Scientist: The target is the sulfurtransferase from Deltaproteobacteria bacterium RIFOXYD12_FULL_57_12, numbered in order along the chain. Target sequence: MNEWLELAGKRYELNCKGYLIDMSLWDEPLLSWFATQEQIQITSDHRQVIDFLRNYFSEKKGHPVVRMISTAMHEILGPDKGSVKYFHILFPGGIHQAFKVAGLPMQHSCC
The binder is a nanobody, also numbered straight along its chain. Starting sequence: EVQLVESGGGLVQAGGSLRLSCVASGITFGDDYTAWYRQPPGNERDWVATIVGSETFYADSVKGRFTVSRDNAKNTLYLQMNSLEPEDTATYYCWDDEHEIWGQGTLVTVSS

Co-folded model of the target and the binder:
Amino acid sequence: MNEWLELAGKRYELNCKGYLIDMSLWDEPLLSWFATQEQIQITSDHRQVIDFLRNYFSEKKGHPVVRMISTAMHEILGPDKGSVKYFHILFPGGIHQAFKVAGLPMQHSCC
Amino acid sequence: EVQLVESGGGLVQAGGSLRLSCVASGITFGDDYTAWYRQPPGNERDWVATIVGSETFYADSVKGRFTVSRDNAKNTLYLQMNSLEPEDTATYYCWDDEHEIWGQGTLVTVSS
């Protein structure tokens, strides 16, 4: 059962697990709302990882695995931040939390 | 057939301990990013702990109480849960990121 979310006069359809249905609607108000729900304070590092996730999905039509994300973080954020440890600092809820916040489709959409 | 099968759940009193197992068949864990998640009744599935290679990571709510480990000779992921609290009541799931597969879950109930 999908849900509708309205922020500042714009509507977003979410699936039963809170994932955005249409990636093209993802924007700053929605990101802020996701961050509040997930209890994350969005930093520039979060934004760069989110940009990687969204670009990867748009190009490959699939979710990256954790080793691809940490490799990208190493290149984008530098060696000190290019680790699974730092990924879990940014996204304490793990990889599926990061996908949701980034507005990617749910992996194995089983609603 | 590829599958992950969790076991070791059950009813335990607050303050008690349980060890969960997740046996993989059809795949080998190796150094994969593997994790435990839990889904409390009526709630979303929450991340609990990860082991990848030799590194481990824990959600704040379980740090110091839970330990994730892997025995590659047995192709088994473990979660040692100590000092259990009623808030730990959930169905616990095993996840392998490289193969994008969930286990079927094992129920843990912690009574006060």
């Amino acid at each position: 059962m999908n849900e509708w979310l309205e922020l500042a006069g714009k509507r977003y359809e979410l699936n039963c697990k809170g994932y955005l249905i249409d990636m093209s609607l993802w924007d700053e108000p929605l990101l802020s709302w996701f961050a509040t729900q997930e209890q994350i304070q969005i930093t520039s590092d979060h934004r760069q990882v989110i940009d990687f996730l969204r670009n990867y999905f748009s190009e490959k039509k699939g979710h990256p695995v954790v080793r691809m994300i940490s490799t990208a973080m190493h290149e984008i954020l530098g060696p000190d931040k290019g680790s699974v440890k730092y990924f879990h600092i940014l996204f304490p809820g793990g990889i599926h939390q990061a996908f949701k916040v980034a507005g990617l489709p749910m992996q194995h959409s089983c609603c | 057939e590829v599958q992950l099968v969790e076991s070791g759940g059950g009813l335990v009193q607050a303050g008690g301990s349980l060890r969960l197992s997740c046996v993989a068949s059809g795949i080998t864990f190796g150094d994969d990013y593997t994790a435990w998640y839990r889904q409390p009744p009526g709630n979303e599935r929450d991340w609990v702990a990860t082991i990848v290679g030799s590194e481990t990571f824990y959600a704040d709510s379980v740090k110091g109480r839970f330990t994730v480990s892997r025995d590659n000779a047995k192709n088994t992921l473990y979660l040692q849960m100590n000092s259990l609290e009623p808030e730990d009541t959930a169905t616990y799931y095993c996840w392998d990121d490289e193969h994008e597969i969930w286990g079927q879950g094992t129920l843990v109930t912690v009574s006060s």

Colleague: Nobody has made or tested any of these binders; the structures and the binding effects are all computed predictions.

Scientist: The starting design is the reference, then. How does Y33I bind compared with it?

Colleague: Tyr33 is in CDR1. It packs against the target's Val66 and Val84 and hydrogen-bonds to His88. With isoleucine there, the design is predicted to bind far more weakly than the reference, which stays as it is. The model can't place Ile33 with confidence. Isoleucine keeps a greasy surface but can't hydrogen-bond through its side chain, and that may be the cost here.

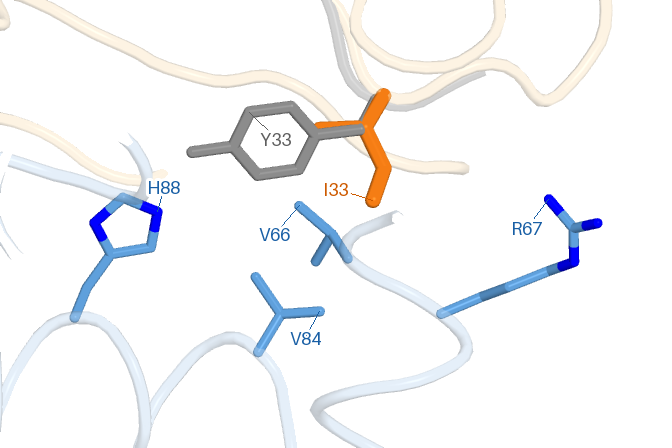
Close-up of Y33I laid onto the earlier design's pose, with the old side chain gray, the new one orange, and the target's Val66, Arg67, Val84 and His88 blue. Only one of the repeated predictions is pictured each time, with dashes for its possible hydrogen bonds; a bond that most other predictions lack is treated as absent in the text.

Scientist: Same position, Y33R. True or false: it outperforms the reference?

Colleague: The residue being replaced is again Tyr33, with its contacts to Val66, Val84 and His88. False; the prediction is that it underperforms by a wide margin, so Tyr33 is kept. No reliable placement emerges for Arg33. A likely reason is that a positive charge is a poor match for the two valines.

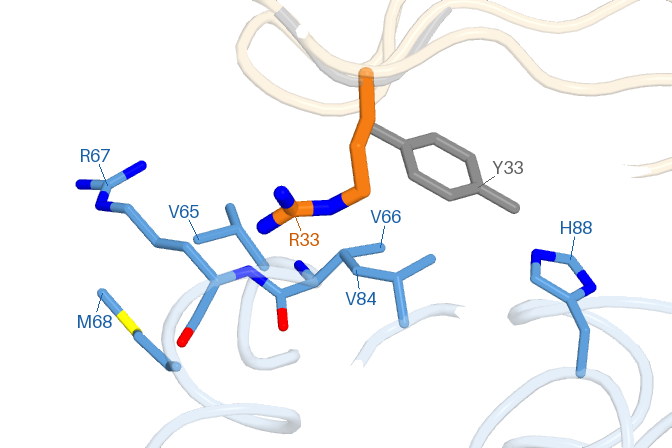
Close-up of Y33R laid onto the earlier design's pose, with the target's Val65, Val66, Arg67, Met68, Val84 and His88.

Scientist: Now CDR2. Is F57H preferred over the reference?

Colleague: Phe57 packs against the target's Val84, Lys85 and His88. No, the reference is predicted to bind much better, and Phe57 stays. The model is unsure where His57 would go. Histidine is smaller and more polar than phenylalanine, so it probably covers that patch less well.

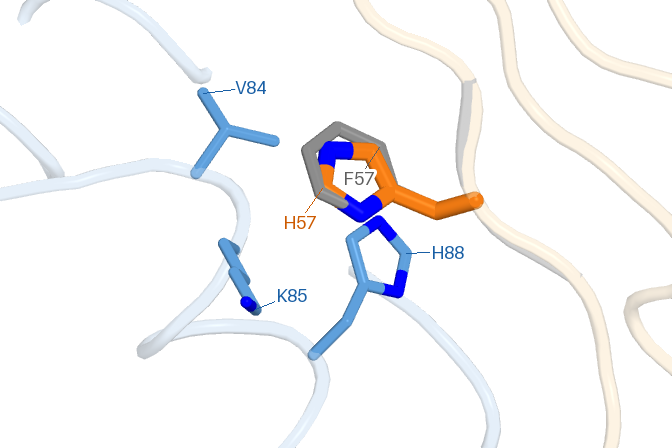
Close-up of F57H laid onto the earlier design's pose, with the target's Val84, Lys85 and His88.

Scientist: Over to CDR3, with D97L. What is the consequence for binding?

Colleague: Asp97 sits against the target's Val65 and Val66, and its side chain hydrogen-bonds to the backbone of Val66. The predicted consequence: decline, and a steep one. Asp97 remains in the reference. Leu97 has no trustworthy position in the model. Leucine suits valines in principle, but it has neither charge nor hydrogen-bonding ability, which seems to matter more.

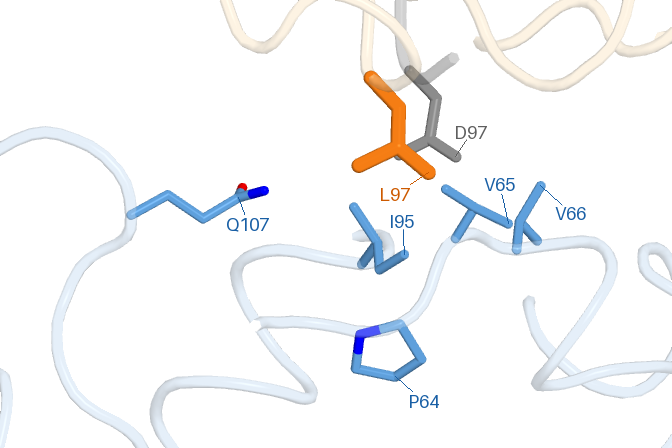
Close-up of D97L, with the target's Pro64, Val65, Val66, Ile95 and Gln107.

Scientist: And an aromatic ring there, D97F? How does it bind?

Colleague: The same contacts are at stake: Val65, Val66 and the hydrogen bond to the backbone of Val66. The design is predicted to bind far more weakly than the reference, which doesn't change. Phe97 can't be placed confidently. Like leucine, phenylalanine can't replace the hydrogen bond, and it is also much bulkier than aspartate.

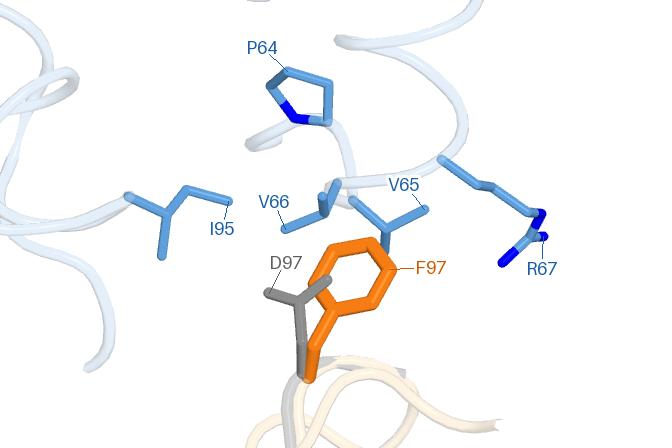
Close-up of D97F laid onto the earlier design's pose, with the target's Pro64, Val65, Val66, Arg67 and Ile95.

Scientist: Tyrosine has a hydroxyl. True or false: D97Y outperforms the reference?

Colleague: It too replaces the aspartate that touches Val65 and Val66. False; it is predicted to do far worse, and the reference is unchanged. The model gives no dependable contacts for Tyr97. Tyrosine can hydrogen-bond, but it is large and uncharged, so a polar group alone may not be enough here.

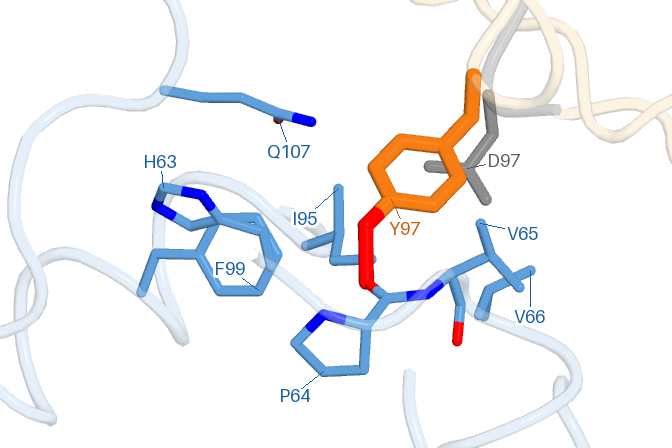
Close-up of D97Y, with the target's His63, Pro64, Val65, Val66, Ile95, Phe99 and Gln107.

Scientist: Next, three CDR3 replacements together: W95A, E98W and E100H. Is that design preferred?

Colleague: Trp95 packs on the target's His96. Glu98 forms a salt bridge with Arg67. Glu100 hydrogen-bonds to Gln107, and its backbone hydrogen-bonds to His108. No, the reference is predicted to bind better, by a clear margin, so none of the three is kept. None of the new side chains has a confident placement. Losing the negative charge opposite Arg67 could well contribute, but the design can't say which replacement does the damage.

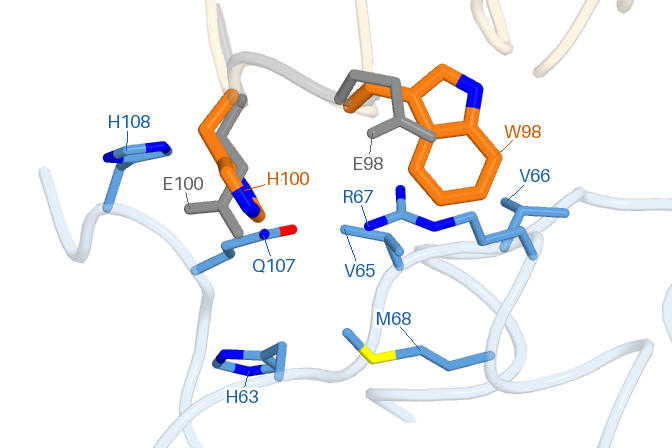
Close-up of E98W and E100H laid onto the earlier design's pose, with the target's His63, Val65, Val66, Arg67, Met68, Gln107 and His108.

Scientist: Back to CDR1 with Y33H. In one word?

Colleague: Tyr33 still has its packing on Val66 and Val84 and its hydrogen bond to His88. Predicted result: decline, again a large one, and Tyr33 stays. His33 isn't settled in the model. Histidine can hydrogen-bond, but it is smaller and more polar than tyrosine, so weaker cover over the valines is a reasonable guess.

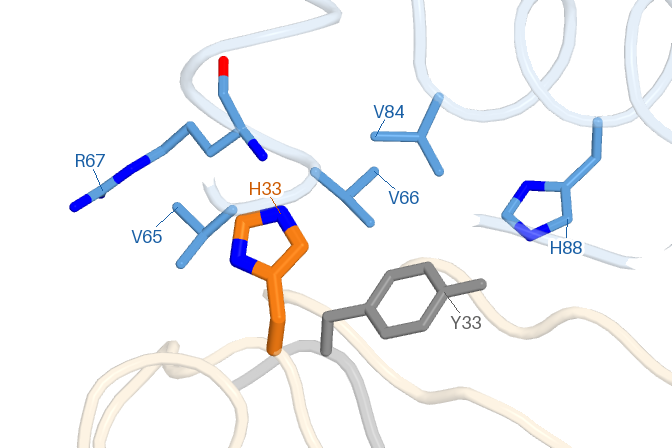
Close-up of Y33H, with the target's Val65, Val66, Arg67, Val84 and His88.

Scientist: What about Y33I together with T50S and V52E? How does that design bind?

Colleague: Besides Tyr33, this changes two CDR2 residues: Thr50, which makes only marginal contact with His88, and Val52, which packs on Val84. The design is predicted to bind more weakly than the reference, which carries on unchanged. The model commits to no position for any of the three. V52E sets a negative charge against a greasy valine, a plausible penalty, but the loss can't be divided among the replacements.

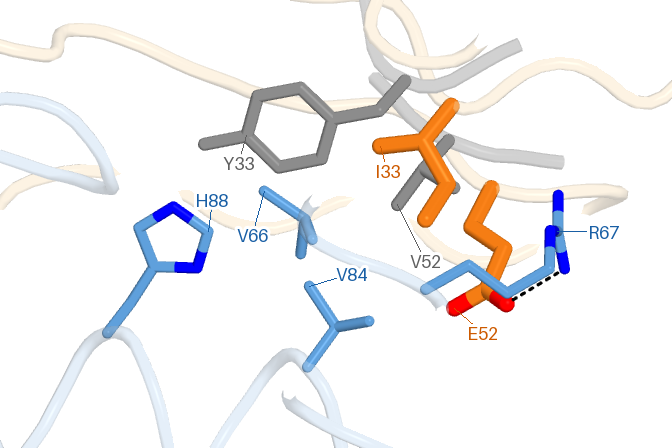
Close-up of Y33I and V52E, with the target's Val66, Arg67, Val84 and His88.

Scientist: Another CDR3 set: D97G, E98F and E100V. True or false: it outperforms the reference?

Colleague: Those are the aspartate bonded to the backbone of Val66, the glutamate paired with Arg67, and the glutamate bonded to Gln107. False; it is predicted to fall far short, and all three acids stay. No clear placement is available for the new residues. The set removes three negative charges at once, which probably hurts next to Arg67, though the share of each is unknown.

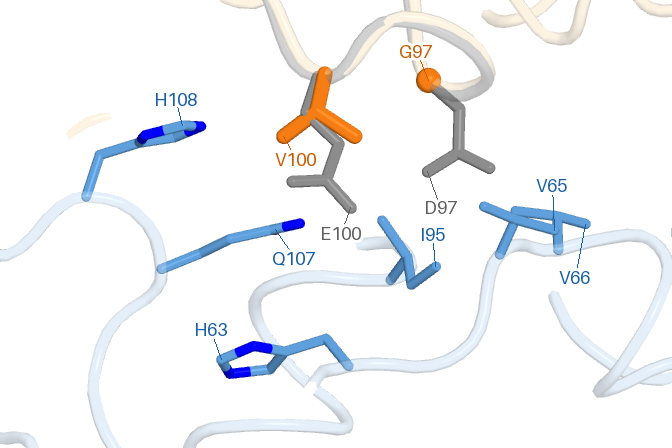
Close-up of D97G and E100V laid onto the earlier design's pose, with the target's His63, Val65, Val66, Ile95, Gln107 and His108.

Scientist: In CDR2, is S54D preferred?

Colleague: Ser54 has no lasting contact with the target. No; neither is predicted to bind better, so the reference keeps Ser54. Asp54 makes no lasting contact either, which fits a position that has little direct say in binding.

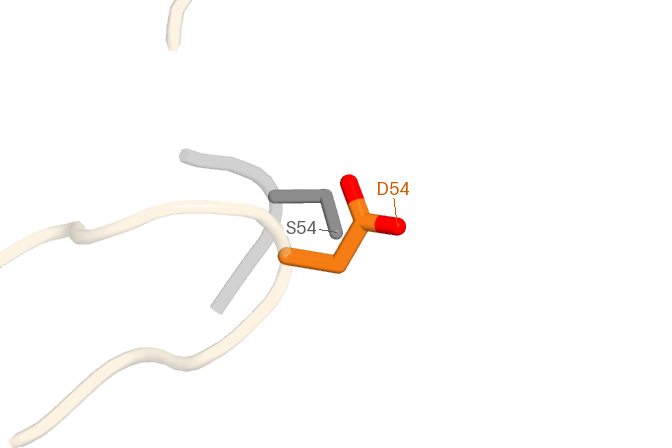
Close-up of S54D, where no target residue is close enough to be drawn.

Scientist: Then Y33I, W95N and D97N together. One word?

Colleague: This takes away the tyrosine on Val66, Val84 and His88, the tryptophan on His96, and the aspartate on Val65 and Val66. The prediction is decline, a clear one, and nothing is carried forward. The model leaves all three new side chains unresolved. Asparagine is close to aspartate in size but has no charge, so the lost charge at 97 may be part of it; the design doesn't isolate that.

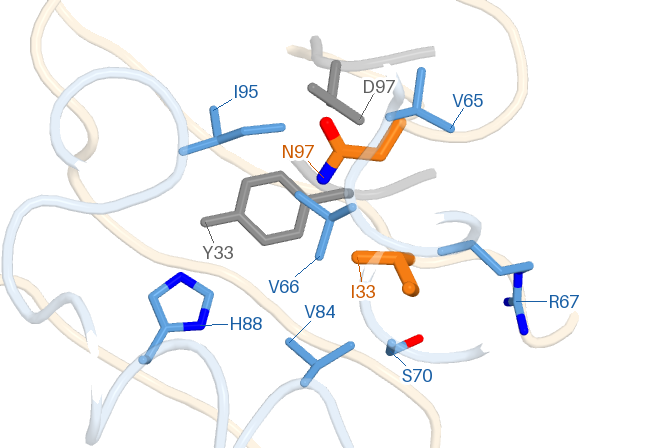
Close-up of Y33I and D97N, with the target's Val65, Val66, Arg67, Ser70, Val84, His88 and Ile95.

Scientist: Next to Ser54 is Glu55. How does E55R bind?

Colleague: Glu55, also in CDR2, has no steady contact with the target. Even so, the design is predicted to bind far more weakly than the reference, and Glu55 stays. Arg55 has no confident placement, so the contacts don't explain the drop. One possibility is the reversed charge, since the target's positively charged Lys85 is in this area.

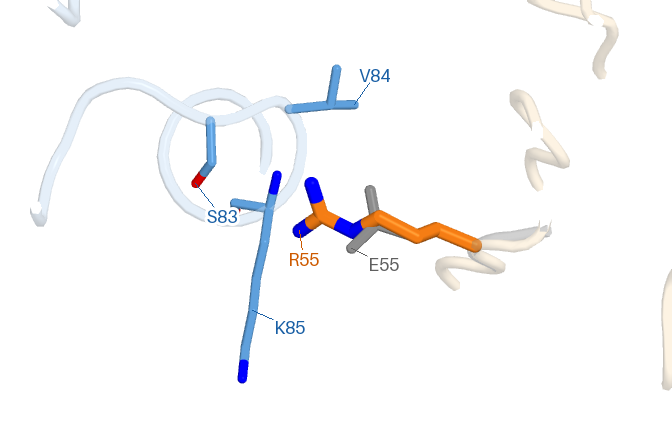
Close-up of E55R laid onto the earlier design's pose, with the target's Ser83, Val84 and Lys85.

Scientist: A different CDR3 set: D97G, E98Q and E100W. True or false: it outperforms the reference?

Colleague: The old residues are the same three acids, contacting Val65 and Val66, Arg67, and Gln107. False; it is predicted to underperform badly, and the reference is unchanged. The model is not confident about any of the new side chains. Glutamine is about the size of glutamate but uncharged, so it can't keep the salt bridge with Arg67. That may matter, though D97G and E100W are changed as well.

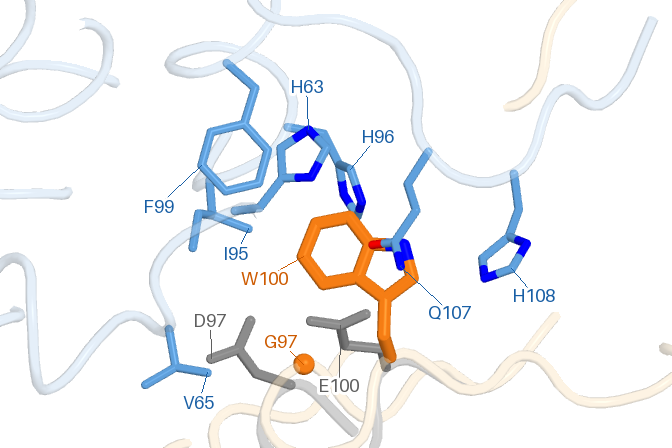
Close-up of D97G and E100W, with the target's His63, Val65, Ile95, His96, Phe99, Gln107 and His108.

Scientist: And a small polar residue alone, D97S? Is it preferred?

Colleague: Asp97 again gives up its contacts with Val65 and Val66. No, the reference is predicted to bind far better, so the aspartate stays. Ser97 can't be pinned down in the model. Serine can hydrogen-bond but is smaller and uncharged. Since greasy, aromatic and polar substitutes all fail in the predictions, the acid itself is probably what counts.

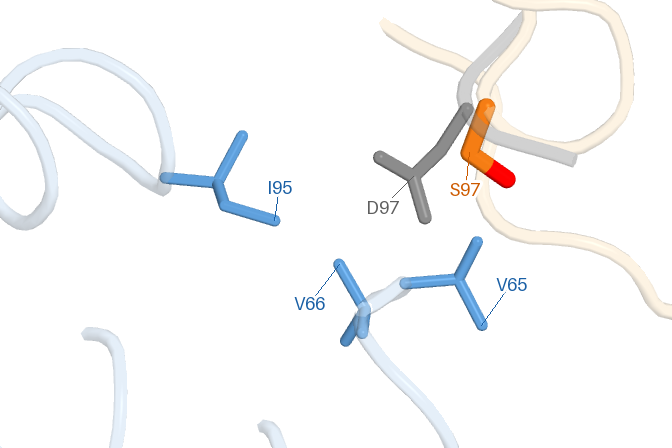
Close-up of D97S laid onto the earlier design's pose, with the target's Val65, Val66 and Ile95.

Scientist: What does combining Y33Q, D97S and E98P do?

Colleague: It replaces Tyr33 on Val66, Val84 and His88, Asp97 on Val65 and Val66, and Glu98 on Arg67. Decline is the prediction, and a severe one; the reference stands. None of the three new residues is placed reliably. D97S alone is already predicted to be very costly, so it may account for much of this, but what the other two add can't be read out.

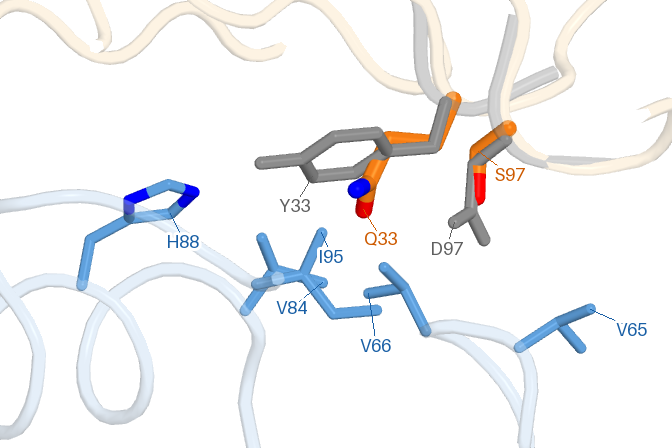
Close-up of Y33Q and D97S laid onto the earlier design's pose, with the target's Val65, Val66, Val84, His88 and Ile95.

Scientist: Now E98D by itself. How does it bind?

Colleague: Glu98 holds a salt bridge with Arg67. With aspartate, the design is predicted to bind more tightly than the reference, by a clear margin, so E98D is carried forward and this design becomes the new reference. Asp98 keeps the salt bridge with Arg67. The charge is the same on a shorter side chain, which perhaps fits better, but the listed contacts don't show why it gains.

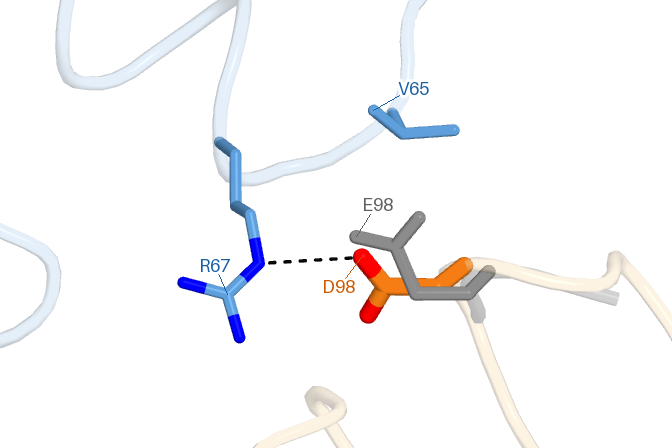
Close-up of E98D, with the target's Val65 and Arg67.

Scientist: On top of E98D, take Y33I, T34N and S54D together. True or false: it outperforms the new reference?

Colleague: Tyr33 packs on Val66 and Val84 and hydrogen-bonds to His88; Thr34, also in CDR1, and Ser54 have no steady contact. True; it is predicted to outperform it by a wide margin, and all three replacements are kept.

Ile33 now packs on Val66, Arg67 and Val84, without the bond to His88. Asn34 and Asp54 still touch nothing steadily. Elsewhere, the binder's Asn43 gains a hydrogen bond to Lys17, and Glu44 gains packing and a hydrogen bond with Tyr19. In exchange, Glu44 loses its salt bridge with Lys100, and Trp95 loses its packing on His96 and His108.

Scientist: But Y33I alone was predicted to be much worse.

Colleague: Yes, on the starting design, and S54D alone made no difference there. T34N is never tried alone, and E98D is now in the background, so the credit can't be assigned. The new framework contacts may account for part of the gain.

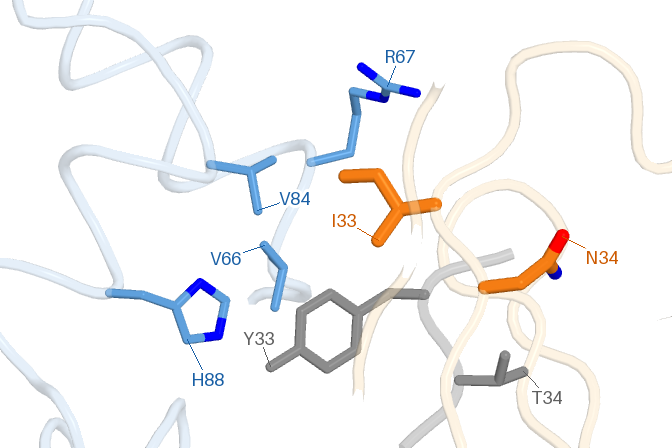
Close-up of Y33I and T34N, with the target's Val66, Arg67, Val84 and His88.

Scientist: Which design is best overall?

Colleague: This last one, carrying Y33I, T34N, S54D and E98D. It is predicted to bind far better than the starting design, with a confidently modelled interface. Final sequence: EVQLVESGGGLVQAGGSLRLSCVASGITFGDDINAWYRQPPGNERDWVATIVGDETFYADSVKGRFTVSRDNAKNTLYLQMNSLEPEDTATYYCWDDDHEIWGQGTLVTVSS

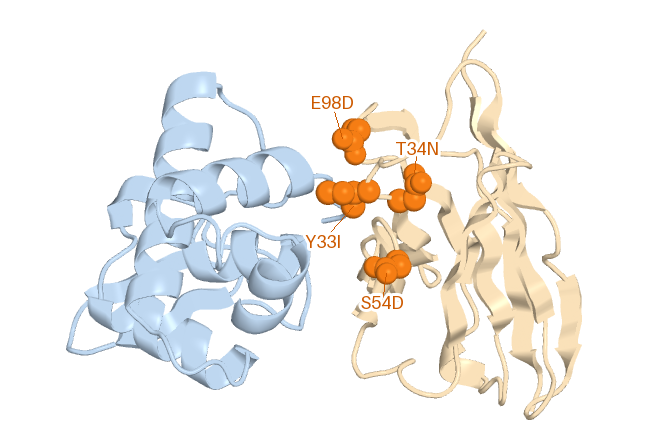
The whole final complex, with the target pale blue, the binder pale orange, and the side chains that differ from the start as orange spheres.

Scientist: So what does this target want from a binder?

Colleague: Above all, the predictions favor acids in CDR3. Position 97 should stay aspartate, against Val65 and Val66; every design that replaces it loses. Position 98 wants a negative charge for Arg67, and aspartate does better than glutamate. Uncharged residues there appear only in losing combinations, so the case against them is suggestive. The same caution applies to replacing Trp95 or Glu100.

In CDR2, position 57 favors phenylalanine over histidine against Val84, Lys85 and His88. Val52 suits Val84, and glutamate there is doubtful, though tested only in company. Avoid arginine at 55. Position 54 accepts aspartate at no predicted cost.

Position 33 depends on its surroundings. Arginine and histidine each lose alone, and glutamine loses in a combination. Isoleucine loses on the starting design yet belongs to the best one, where it packs on Val66, Arg67 and Val84. In the framework, keep Asn43 and Glu44, which reach Lys17 and Tyr19 in that design, and Trp47, which packs on His88.